The target is the phosphocarrier protein HPr from Verrucomicrobiota, a member of a family that relays phosphoryl groups in bacteria. The binder is a 121-residue nanobody, numbered sequentially along its chain rather than by an antibody scheme.

Target sequence: MSENSQSENNSGFNSFTLEVSNKMGVHARPAAMIVRITSRYDGEIWVTKEDERINAKSIMGIMMLAAAKGTQLKFETKCQHHEEFQSEMTELFTSKFQDE

Starting nanobody: QVQLVESGGGLVQAGGSLRLSCAASGRDFRIILAGWFRQAPGKEREFVAVVRVKDGSTDYAHSVKGRFTISRDNAKNTVYLQMNSLKPEDTAVYYCAVDVRHRGRPPYEYWGQGTQVTVSS

Folding the sequences together gives this model.
Amino acid sequence: MSENSQSENNSGFNSFTLEVSNKMGVHARPAAMIVRITSRYDGEIWVTKEDERINAKSIMGIMMLAAAKGTQLKFETKCQHHEEFQSEMTELFTSKFQDE
Amino acid sequence: QVQLVESGGGLVQAGGSLRLSCAASGRDFRIILAGWFRQAPGKEREFVAVVRVKDGSTDYAHSVKGRFTISRDNAKNTVYLQMNSLKPEDTAVYYCAVDVRHRGRPPYEYWGQGTQVTVSS
Repeated sequence: MSENSQSENNSGFNSFTLEVSNKMGVHARPAAMIVRITSRYDGEIWVTKEDERINAKSIMGIMMLAAAKGTQLKFETKCQHHEEFQSEMTELFTSKFQDE
Repeated sequence: QVQLVESGGGLVQAGGSLRLSCAASGRDFRIILAGWFRQAPGKEREFVAVVRVKDGSTDYAHSVKGRFTISRDNAKNTVYLQMNSLKPEDTAVYYCAVDVRHRGRPPYEYWGQGTQVTVSS
């Protein structure tokens, strides 16, 4: 159920959804890998699991989502180079956080 | 803005205990998450413990489970790390971090300056 969808909203946010596919889910190491990417983009980046929306630049926030394998995570970006951001995140997720 | 002041580090023999404190101060903020990280010389900073303020749920690095306990005092905006059964491998600079919400501002993650913990064998 890995689906890459992209949309634009009225507030200037772009969004896409990625599925957690590594066995252990988004624990400390994958969360750190996500933040290494998000921290390189200057704008707002949010991530939502179900109804819980958190700052995607917060390693603690990402860890506390407790996203297990199969979880759909929706990213919302209001940043420069959002297409590059989406590409980097997609690669990270499809590589299963480099098998973490 | 928010300032974090860590304290409680020091030199201790293996098997001993230390309690770290991290006091947050500033205007019009609310702590959402608080945590501890550590960095040994030549290594990457690593996660140690985190607590979610609203429900008190916690998580720990595998290497510290059963030995370290994170807690907080809501009235003092202070987070603690109780470190028991310390090992030389726990030697590191310990950093606290907090995710806060400000009135009228985006959320932000603040980091302390670090406090040295040295465990001698």

The site centers on the target's helical residues I59, M60, G61, M63 and M64, with S58 and A66 in adjoining loops. Around them lie H27, A28, R36 and the strand residues W46, E52, R53 and I54. All structures and binding changes here are computed predictions, not measurements. Every substitution is in the nanobody, and each trial is compared with the parent, the best design up to that point.

## Trial 1: L33M/G35E/P107A

In CDR1, L33 rests against the target's M60 and M64, and G35 grazes M60. In CDR3, P107 lies against the target's W46. L33M/G35E/P107A is expected to weaken the complex greatly. No reliable placement of the binder emerges, so its new contacts are unknown. One plausible problem is a charged glutamate crowding the nonpolar M60.

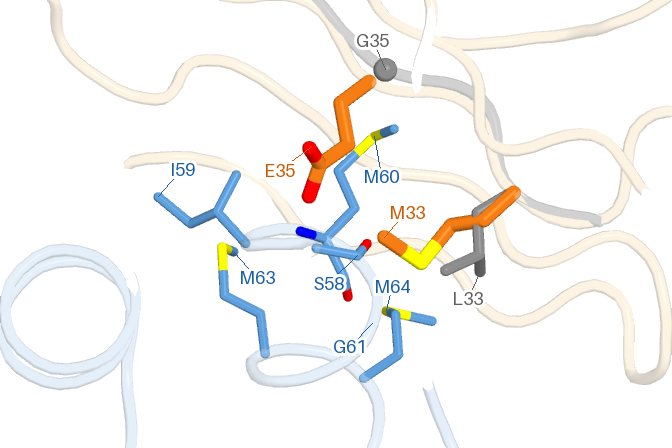
L33M and G35E on the parent's pose near target M60, M63 and M64, with old side chains gray, new ones orange and target residues blue. Each close-up shows one of several predicted models, with close polar atoms joined by dashes; some don't hold up in repeat predictions, and the text doesn't count them.

## Trial 2: V50I/R52K/P107G

CDR2's V50 contacts the target's M60 and M64. The binder's R52 leans on M64 and hydrogen-bonds to its backbone, while P107 meets W46. Here V50I/R52K/P107G lowers predicted binding sharply. I50 keeps only M60, and neither K52 nor G107 holds a steady contact. Losing grip on both M64 and W46 may be the cause, though the substitutions cannot be judged separately.

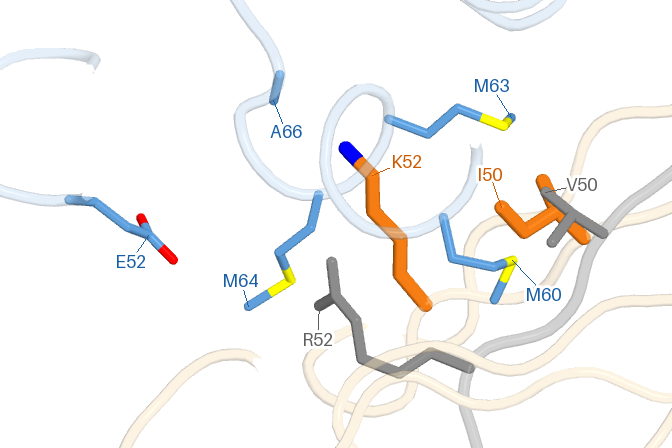
V50I and R52K beside target M60, M63, M64 and A66.

## Trial 3: L33P/V98F/D99N

L33 sits against the target's M60 and M64, V98 brushes M60, and CDR3's D99 hydrogen-bonds to the target's S58. With L33P/V98F/D99N, the modelled binder appears to bind far less tightly. Its position on the target becomes uncertain. Proline removes a backbone hydrogen-bond donor and phenylalanine adds bulk, so either could distort the binding surface.

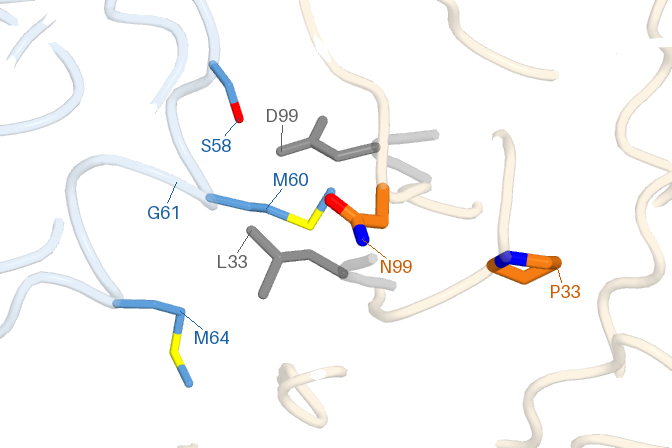
D99N and L33P on the parent's pose, near target S58, M60 and M64.

## Trial 4: G35D/S57R

The binder's G35 and S57 make only glancing contact with the target's M60 and M64, respectively. G35D/S57R is expected to leave the complex much weaker, and no dependable pose is found. As in trial 1, an acid replaces G35, which suggests that the space beside M60 tolerates charge or added size poorly.

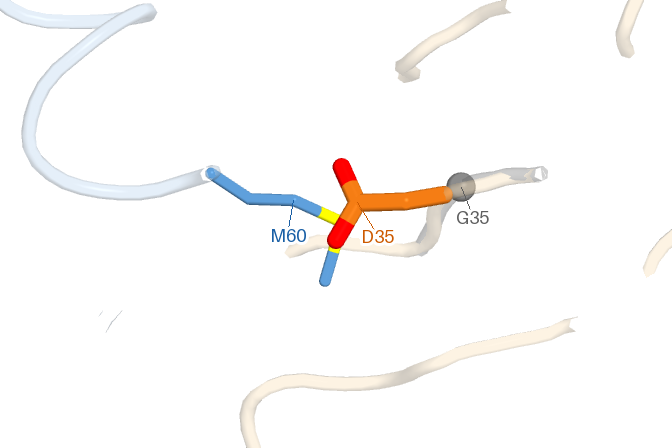
G35D on the parent's pose, next to target M60.

## Trial 5: L33I/D99L

L33 contacts the target's M60 and M64, while D99 offers a hydrogen bond to S58. Here L33I/D99L raises predicted binding, and the variant becomes the parent.

I33 now reaches M63 as well as M60 and M64. L99 gives up the hydrogen bond to nestle against M60, G61 and M64. Nearby, the binder's I32 gains M64 and V50 gains M63. Its R52 trades contact with M64 for a hydrogen bond to M63's backbone, and P107 leaves W46.

The likely benefit is better nonpolar coverage. Methionines are flexible and greasy, and glycine leaves room for a neighbor to approach, so leucine should suit this patch better than a charged aspartate. Still, the credit belongs to the pair.

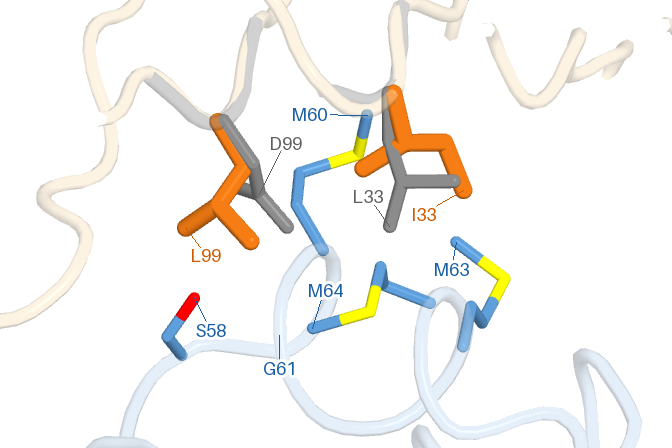
D99L and L33I near target S58, M60, G61, M63 and M64, with the old binder laid onto the new pose.

## Trial 6: A97M/L99W/E109Y

In CDR3, A97 touches the target's M60, and L99 covers M60, G61 and M64. E109 lies against S58 and M60, hydrogen-bonding to S58 and the backbone of I59 and M60. With A97M/L99W/E109Y, the binder is predicted to hold far less tightly, and it finds no convincing position. Three larger side chains probably overfill the space while stripping away the glutamate's hydrogen bonds.

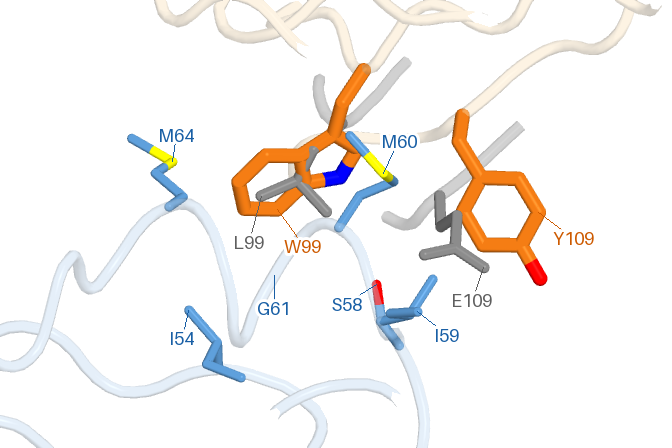
E109Y and L99W around target S58, I59, M60, G61 and M64.

## Trial 7: L99G/P107R

L99 fills the space by the target's M60, G61 and M64, while P107 skims E52, R53 and I54. L99G/P107R is expected to weaken the complex severely. The binder cannot be placed with confidence. Glycine removes the leucine's nonpolar surface, and both changes may loosen CDR3.

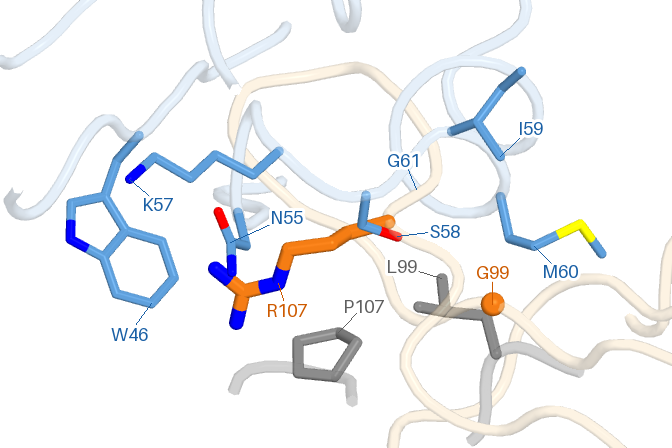
L99G and P107R on the parent's pose, near target W46, S58, M60 and G61.

## Trial 8: R52K/R103P

The binder's R52 hydrogen-bonds to the backbone of the target's M63, and R103 has no lasting contact. Here R52K/R103P keeps predicted binding about steady, and the parent stays. K52 only brushes M64 and A66, P103 stays clear of the target, and V50 loses M60. The arginine's hydrogen bond seems dispensable in this parent.

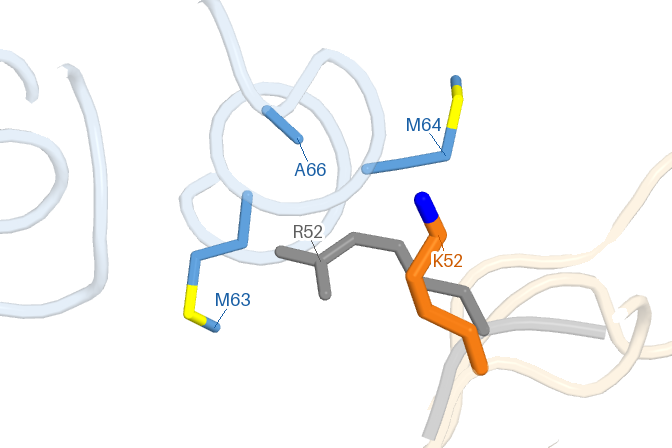
R52K beside target M63, M64 and A66.

## Trial 9: D59S/L99V/R101S

The binder's D59 grazes the target's H27, L99 spans M60, G61 and M64, and R101 forms a salt bridge with the target's E52. With D59S/L99V/R101S, the modelled binder appears to bind much less tightly. Neither serine makes a steady contact, and V99 reaches only M60. The lost salt bridge and the shorter reach could both contribute.

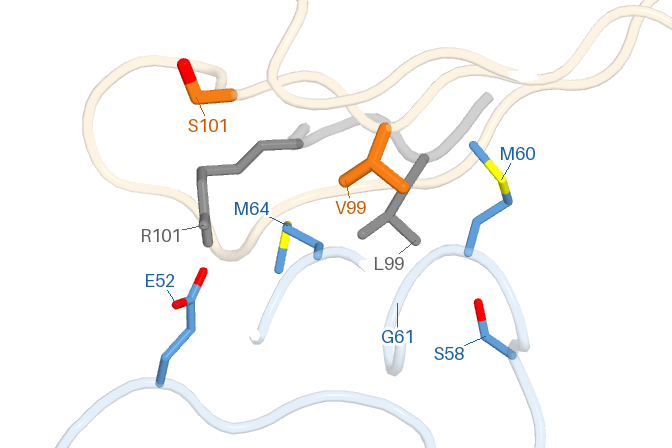
L99V and R101S near target E52, M60, G61 and M64.

## Trial 10: D59E/A97F/L99Q

The binder's D59 lies at the edge of the target's H27, while A97 and L99 both meet M60. D59E/A97F/L99Q is expected to weaken the complex drastically. No trustworthy pose results. Phenylalanine may be too large for the alanine's slot, and glutamine brings a polar amide to a greasy patch.

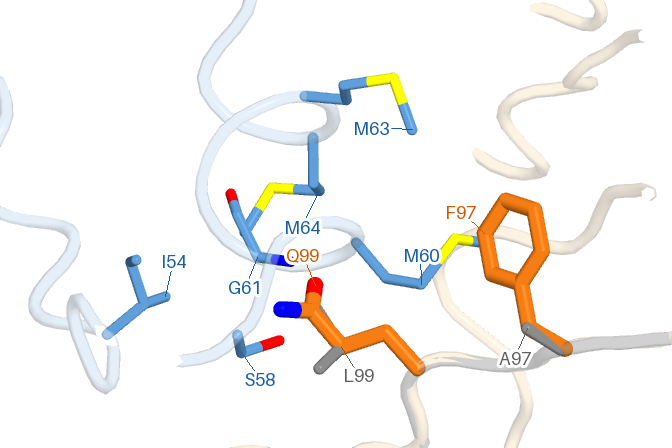
L99Q and A97F on the parent's pose, near target M60, G61 and M64.

## Trial 11: I33Y/A97Y

I33 contacts the target's M60, M63 and M64, and A97 also touches M60. Here I33Y/A97Y lowers predicted binding steeply, leaving the binding arrangement unresolved. Tyrosine often serves antibodies well, but two rigid rings probably leave too little room for M60.

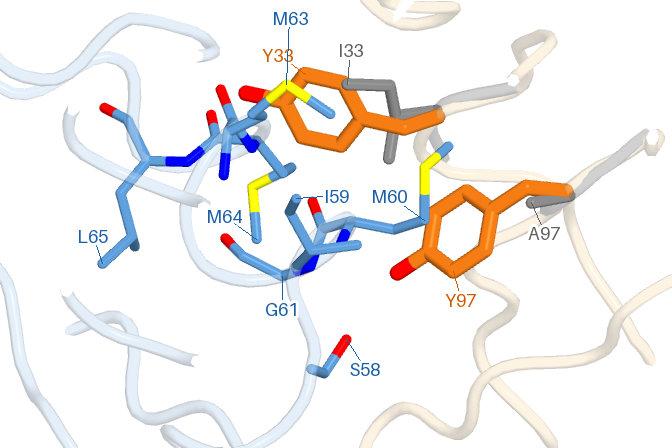
I33Y and A97Y on the parent's pose, near target M60, M63 and M64.

## Trial 12: V50L/V98I/L99R

V50 meets the target's M60 and M63, V98 brushes M60, and L99 covers M60, G61 and M64. With V50L/V98I/L99R, the binder is predicted to bind far less tightly. The pose shifts: L50 keeps only M63, R99 keeps only M64, and I98 has no steady partner. The binder's P106 loses W46, and E109 loses its packing against S58 and its bond to I59. A long, charged arginine plausibly fits the leucine's niche poorly.

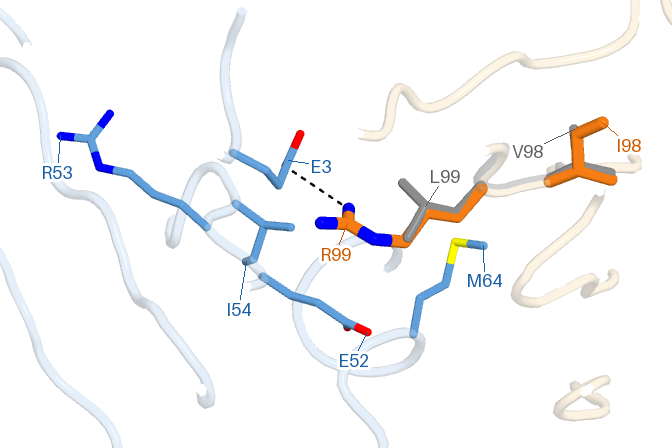
L99R and V98I near target E52, I54 and M64, with the old binder laid onto the new pose.

## Trial 13: R52K/S57K/Y108E

The binder's R52 hydrogen-bonds to the backbone of the target's M63, while S57 and Y108 make no steady contact. R52K/S57K/Y108E is expected to strengthen the complex, and it becomes the parent.

K52 lightly touches M64 and A66, V50 loses M60, and neither K57 nor E108 engages the target. These contacts do not explain the gain. R52K was part of the neutral trial 8, so the other two substitutions may matter, perhaps through loop shape or longer-range electrostatics.

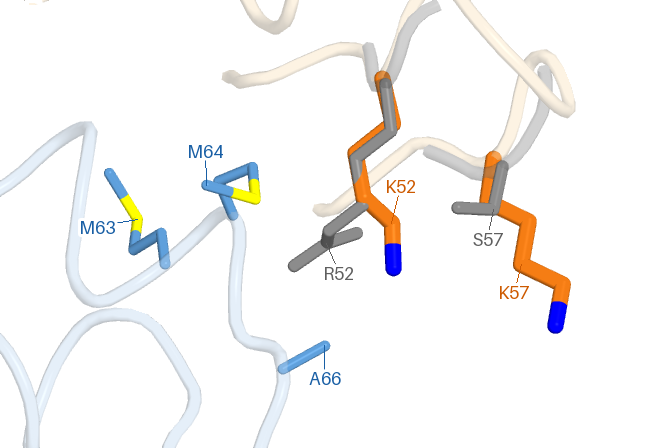
R52K and S57K, with target M63, M64 and A66.

## Trial 14: V50I/L99V

V50 now rests on the target's M63, and L99 still spans M60, G61 and M64. Here V50I/L99V lowers predicted binding heavily. I50 adds M60, but V99 loses G61 and M64, and E109 loses its backbone hydrogen bonds to I59 and M60. A small reshaping of the nonpolar center seems able to unseat the neighboring polar contacts.

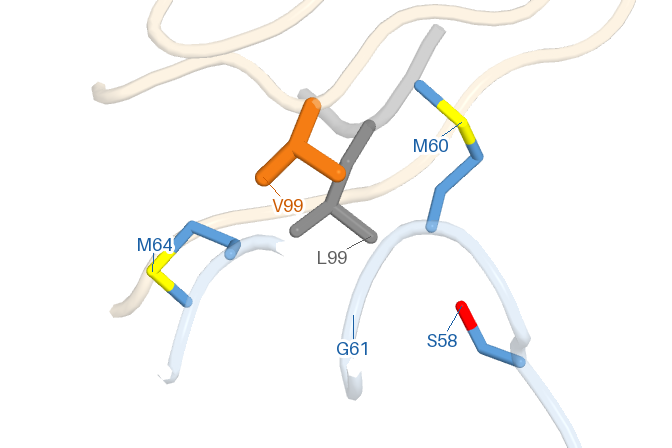
L99V near target S58, M60, G61 and M64.

## Trial 15: R101F/P106F/E109S

R101 pairs with the target's E52, P106 lies against W46, and E109 hydrogen-bonds to S58, I59 and M60. With R101F/P106F/E109S, the modelled binder appears to bind far more weakly, with no settled pose. Phenylalanine cannot form the salt bridge, and serine is probably too short to replace the glutamate.

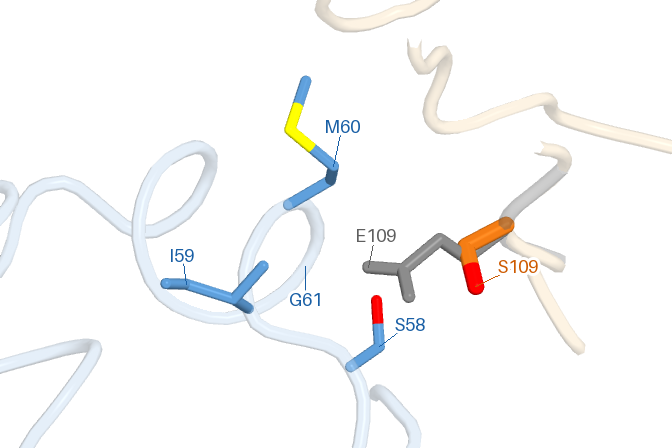
E109S on the parent's pose, near target S58, I59 and M60.

## Trial 16: L99V/E109K

L99 covers the target's M60, G61 and M64, next to E109's hydrogen bonds with S58, I59 and M60. L99V/E109K is expected to weaken the complex greatly. The binder adopts a different pose, with both new residues against M64 and A66. K109 also forms a salt bridge with E52 and hydrogen-bonds to M64's backbone. Lysine cannot accept hydrogen bonds as glutamate does, and its new partners apparently fail to compensate.

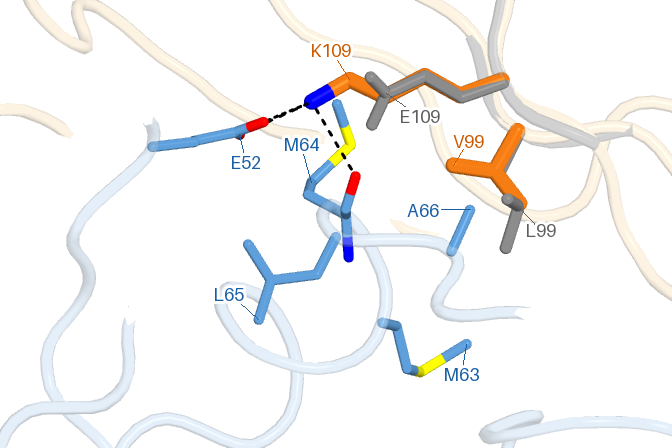
E109K and L99V near target E52, M64 and A66, with the old binder laid onto the new pose.

## Trial 17: A34V/V50A/L99V

A34 grazes the target's M60, V50 contacts M63, and L99 spans M60, G61 and M64. Here A34V/V50A/L99V lowers predicted binding. V34 still just grazes M60, A50 only brushes M63, and V99 keeps M60 alone. P106 loses W46, and E109's hold on S58 and I59 loosens. The binder's D59 gains a bond to A28's backbone, and P107 gains E52 and M64, but these peripheral additions seemingly cannot offset a thinner center.

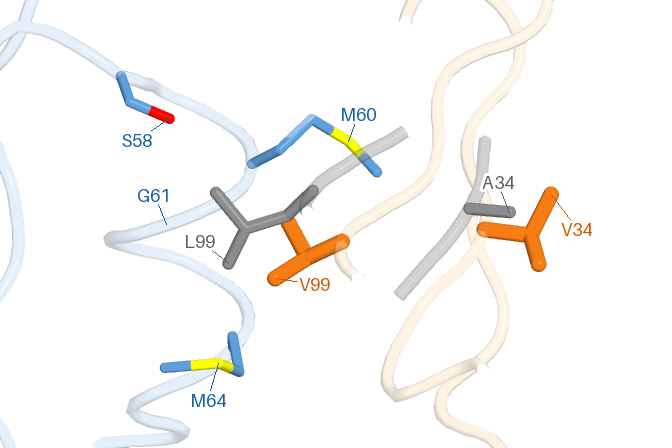
L99V and A34V near target M60, G61 and M64.

## Trial 18: I32N/L99A

I32 leans on the target's M64, which L99 also touches along with M60 and G61. With I32N/L99A, the binder is predicted to bind less tightly. N32 keeps M64 and P107 gains it, but A99 reaches only M60. Once again, a shorter residue at 99 probably leaves the patch underfilled.

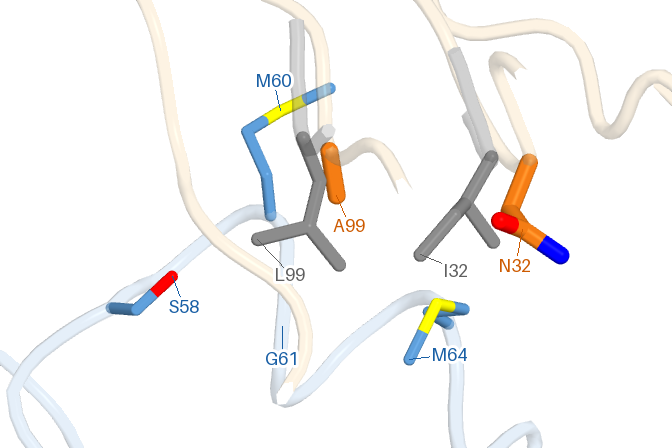
L99A and I32N near target M60, G61 and M64.

## Trial 19: A97F/V98Q

A97 sits against the target's M60, which V98 touches only lightly. A97F/V98Q is expected to leave the complex far weaker, and no credible pose emerges. Every variant that enlarges A97 shares this result, suggesting a tight space, though each also carries other substitutions.

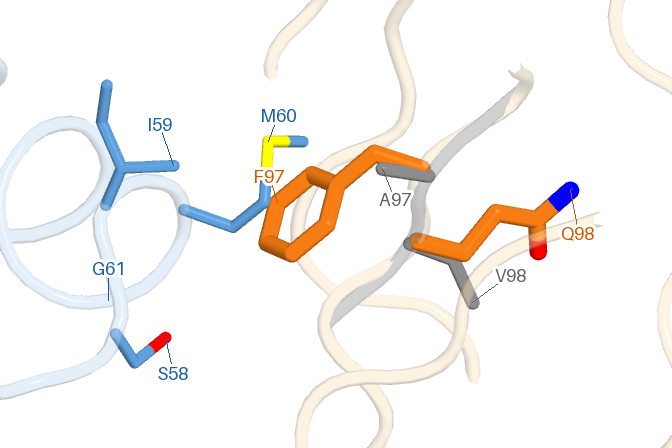
A97F and V98Q on the parent's pose, near target S58, I59, M60 and G61.

## What this target wants

The best design comes from trial 13 and carries L33I/R52K/S57K/D99L/Y108E. It is predicted to bind far better than the starting nanobody, with a confidently modelled interface.

Final nanobody: QVQLVESGGGLVQAGGSLRLSCAASGRDFRIIIAGWFRQAPGKEREFVAVVKVKDGKTDYAHSVKGRFTISRDNAKNTVYLQMNSLKPEDTAVYYCAVLVRHRGRPPEEYWGQGTQVTVSS

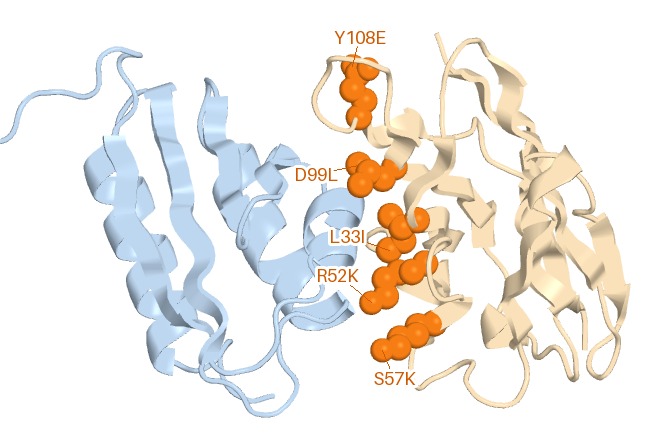
The final complex, with the target pale blue, the binder pale orange and side chains that differ from the start as orange spheres.

The predictions favor a snug nonpolar cradle for the target's M60, M63 and M64. The binder supplies it with aliphatic I32, I33, V50 and L99 and a small A97. Its framework residues F37 and F47, never varied here, add aromatic cover that extends to the target's I59 and A28. Leucine looks especially well matched at 99, where it reaches M60, G61 and M64 together.

Around that center, the predictions favor keeping a glutamate at binder position 109 to hydrogen-bond with the target's S58 and the backbone of I59 and M60. The binder's R101 and E44 form salt bridges with the target's E52 and R36, while P106 and P107 rest against W46 and I54. The binder's K52, K57 and E108 are favored as a set, without a clear structural explanation.

The predictions disfavor acids at binder position 35, bulk at 97, rings at 33, loss of the glutamate at 109, and smaller, much larger or polar replacements for L99. Because substitutions always came in groups, these are patterns across variants rather than isolated effects.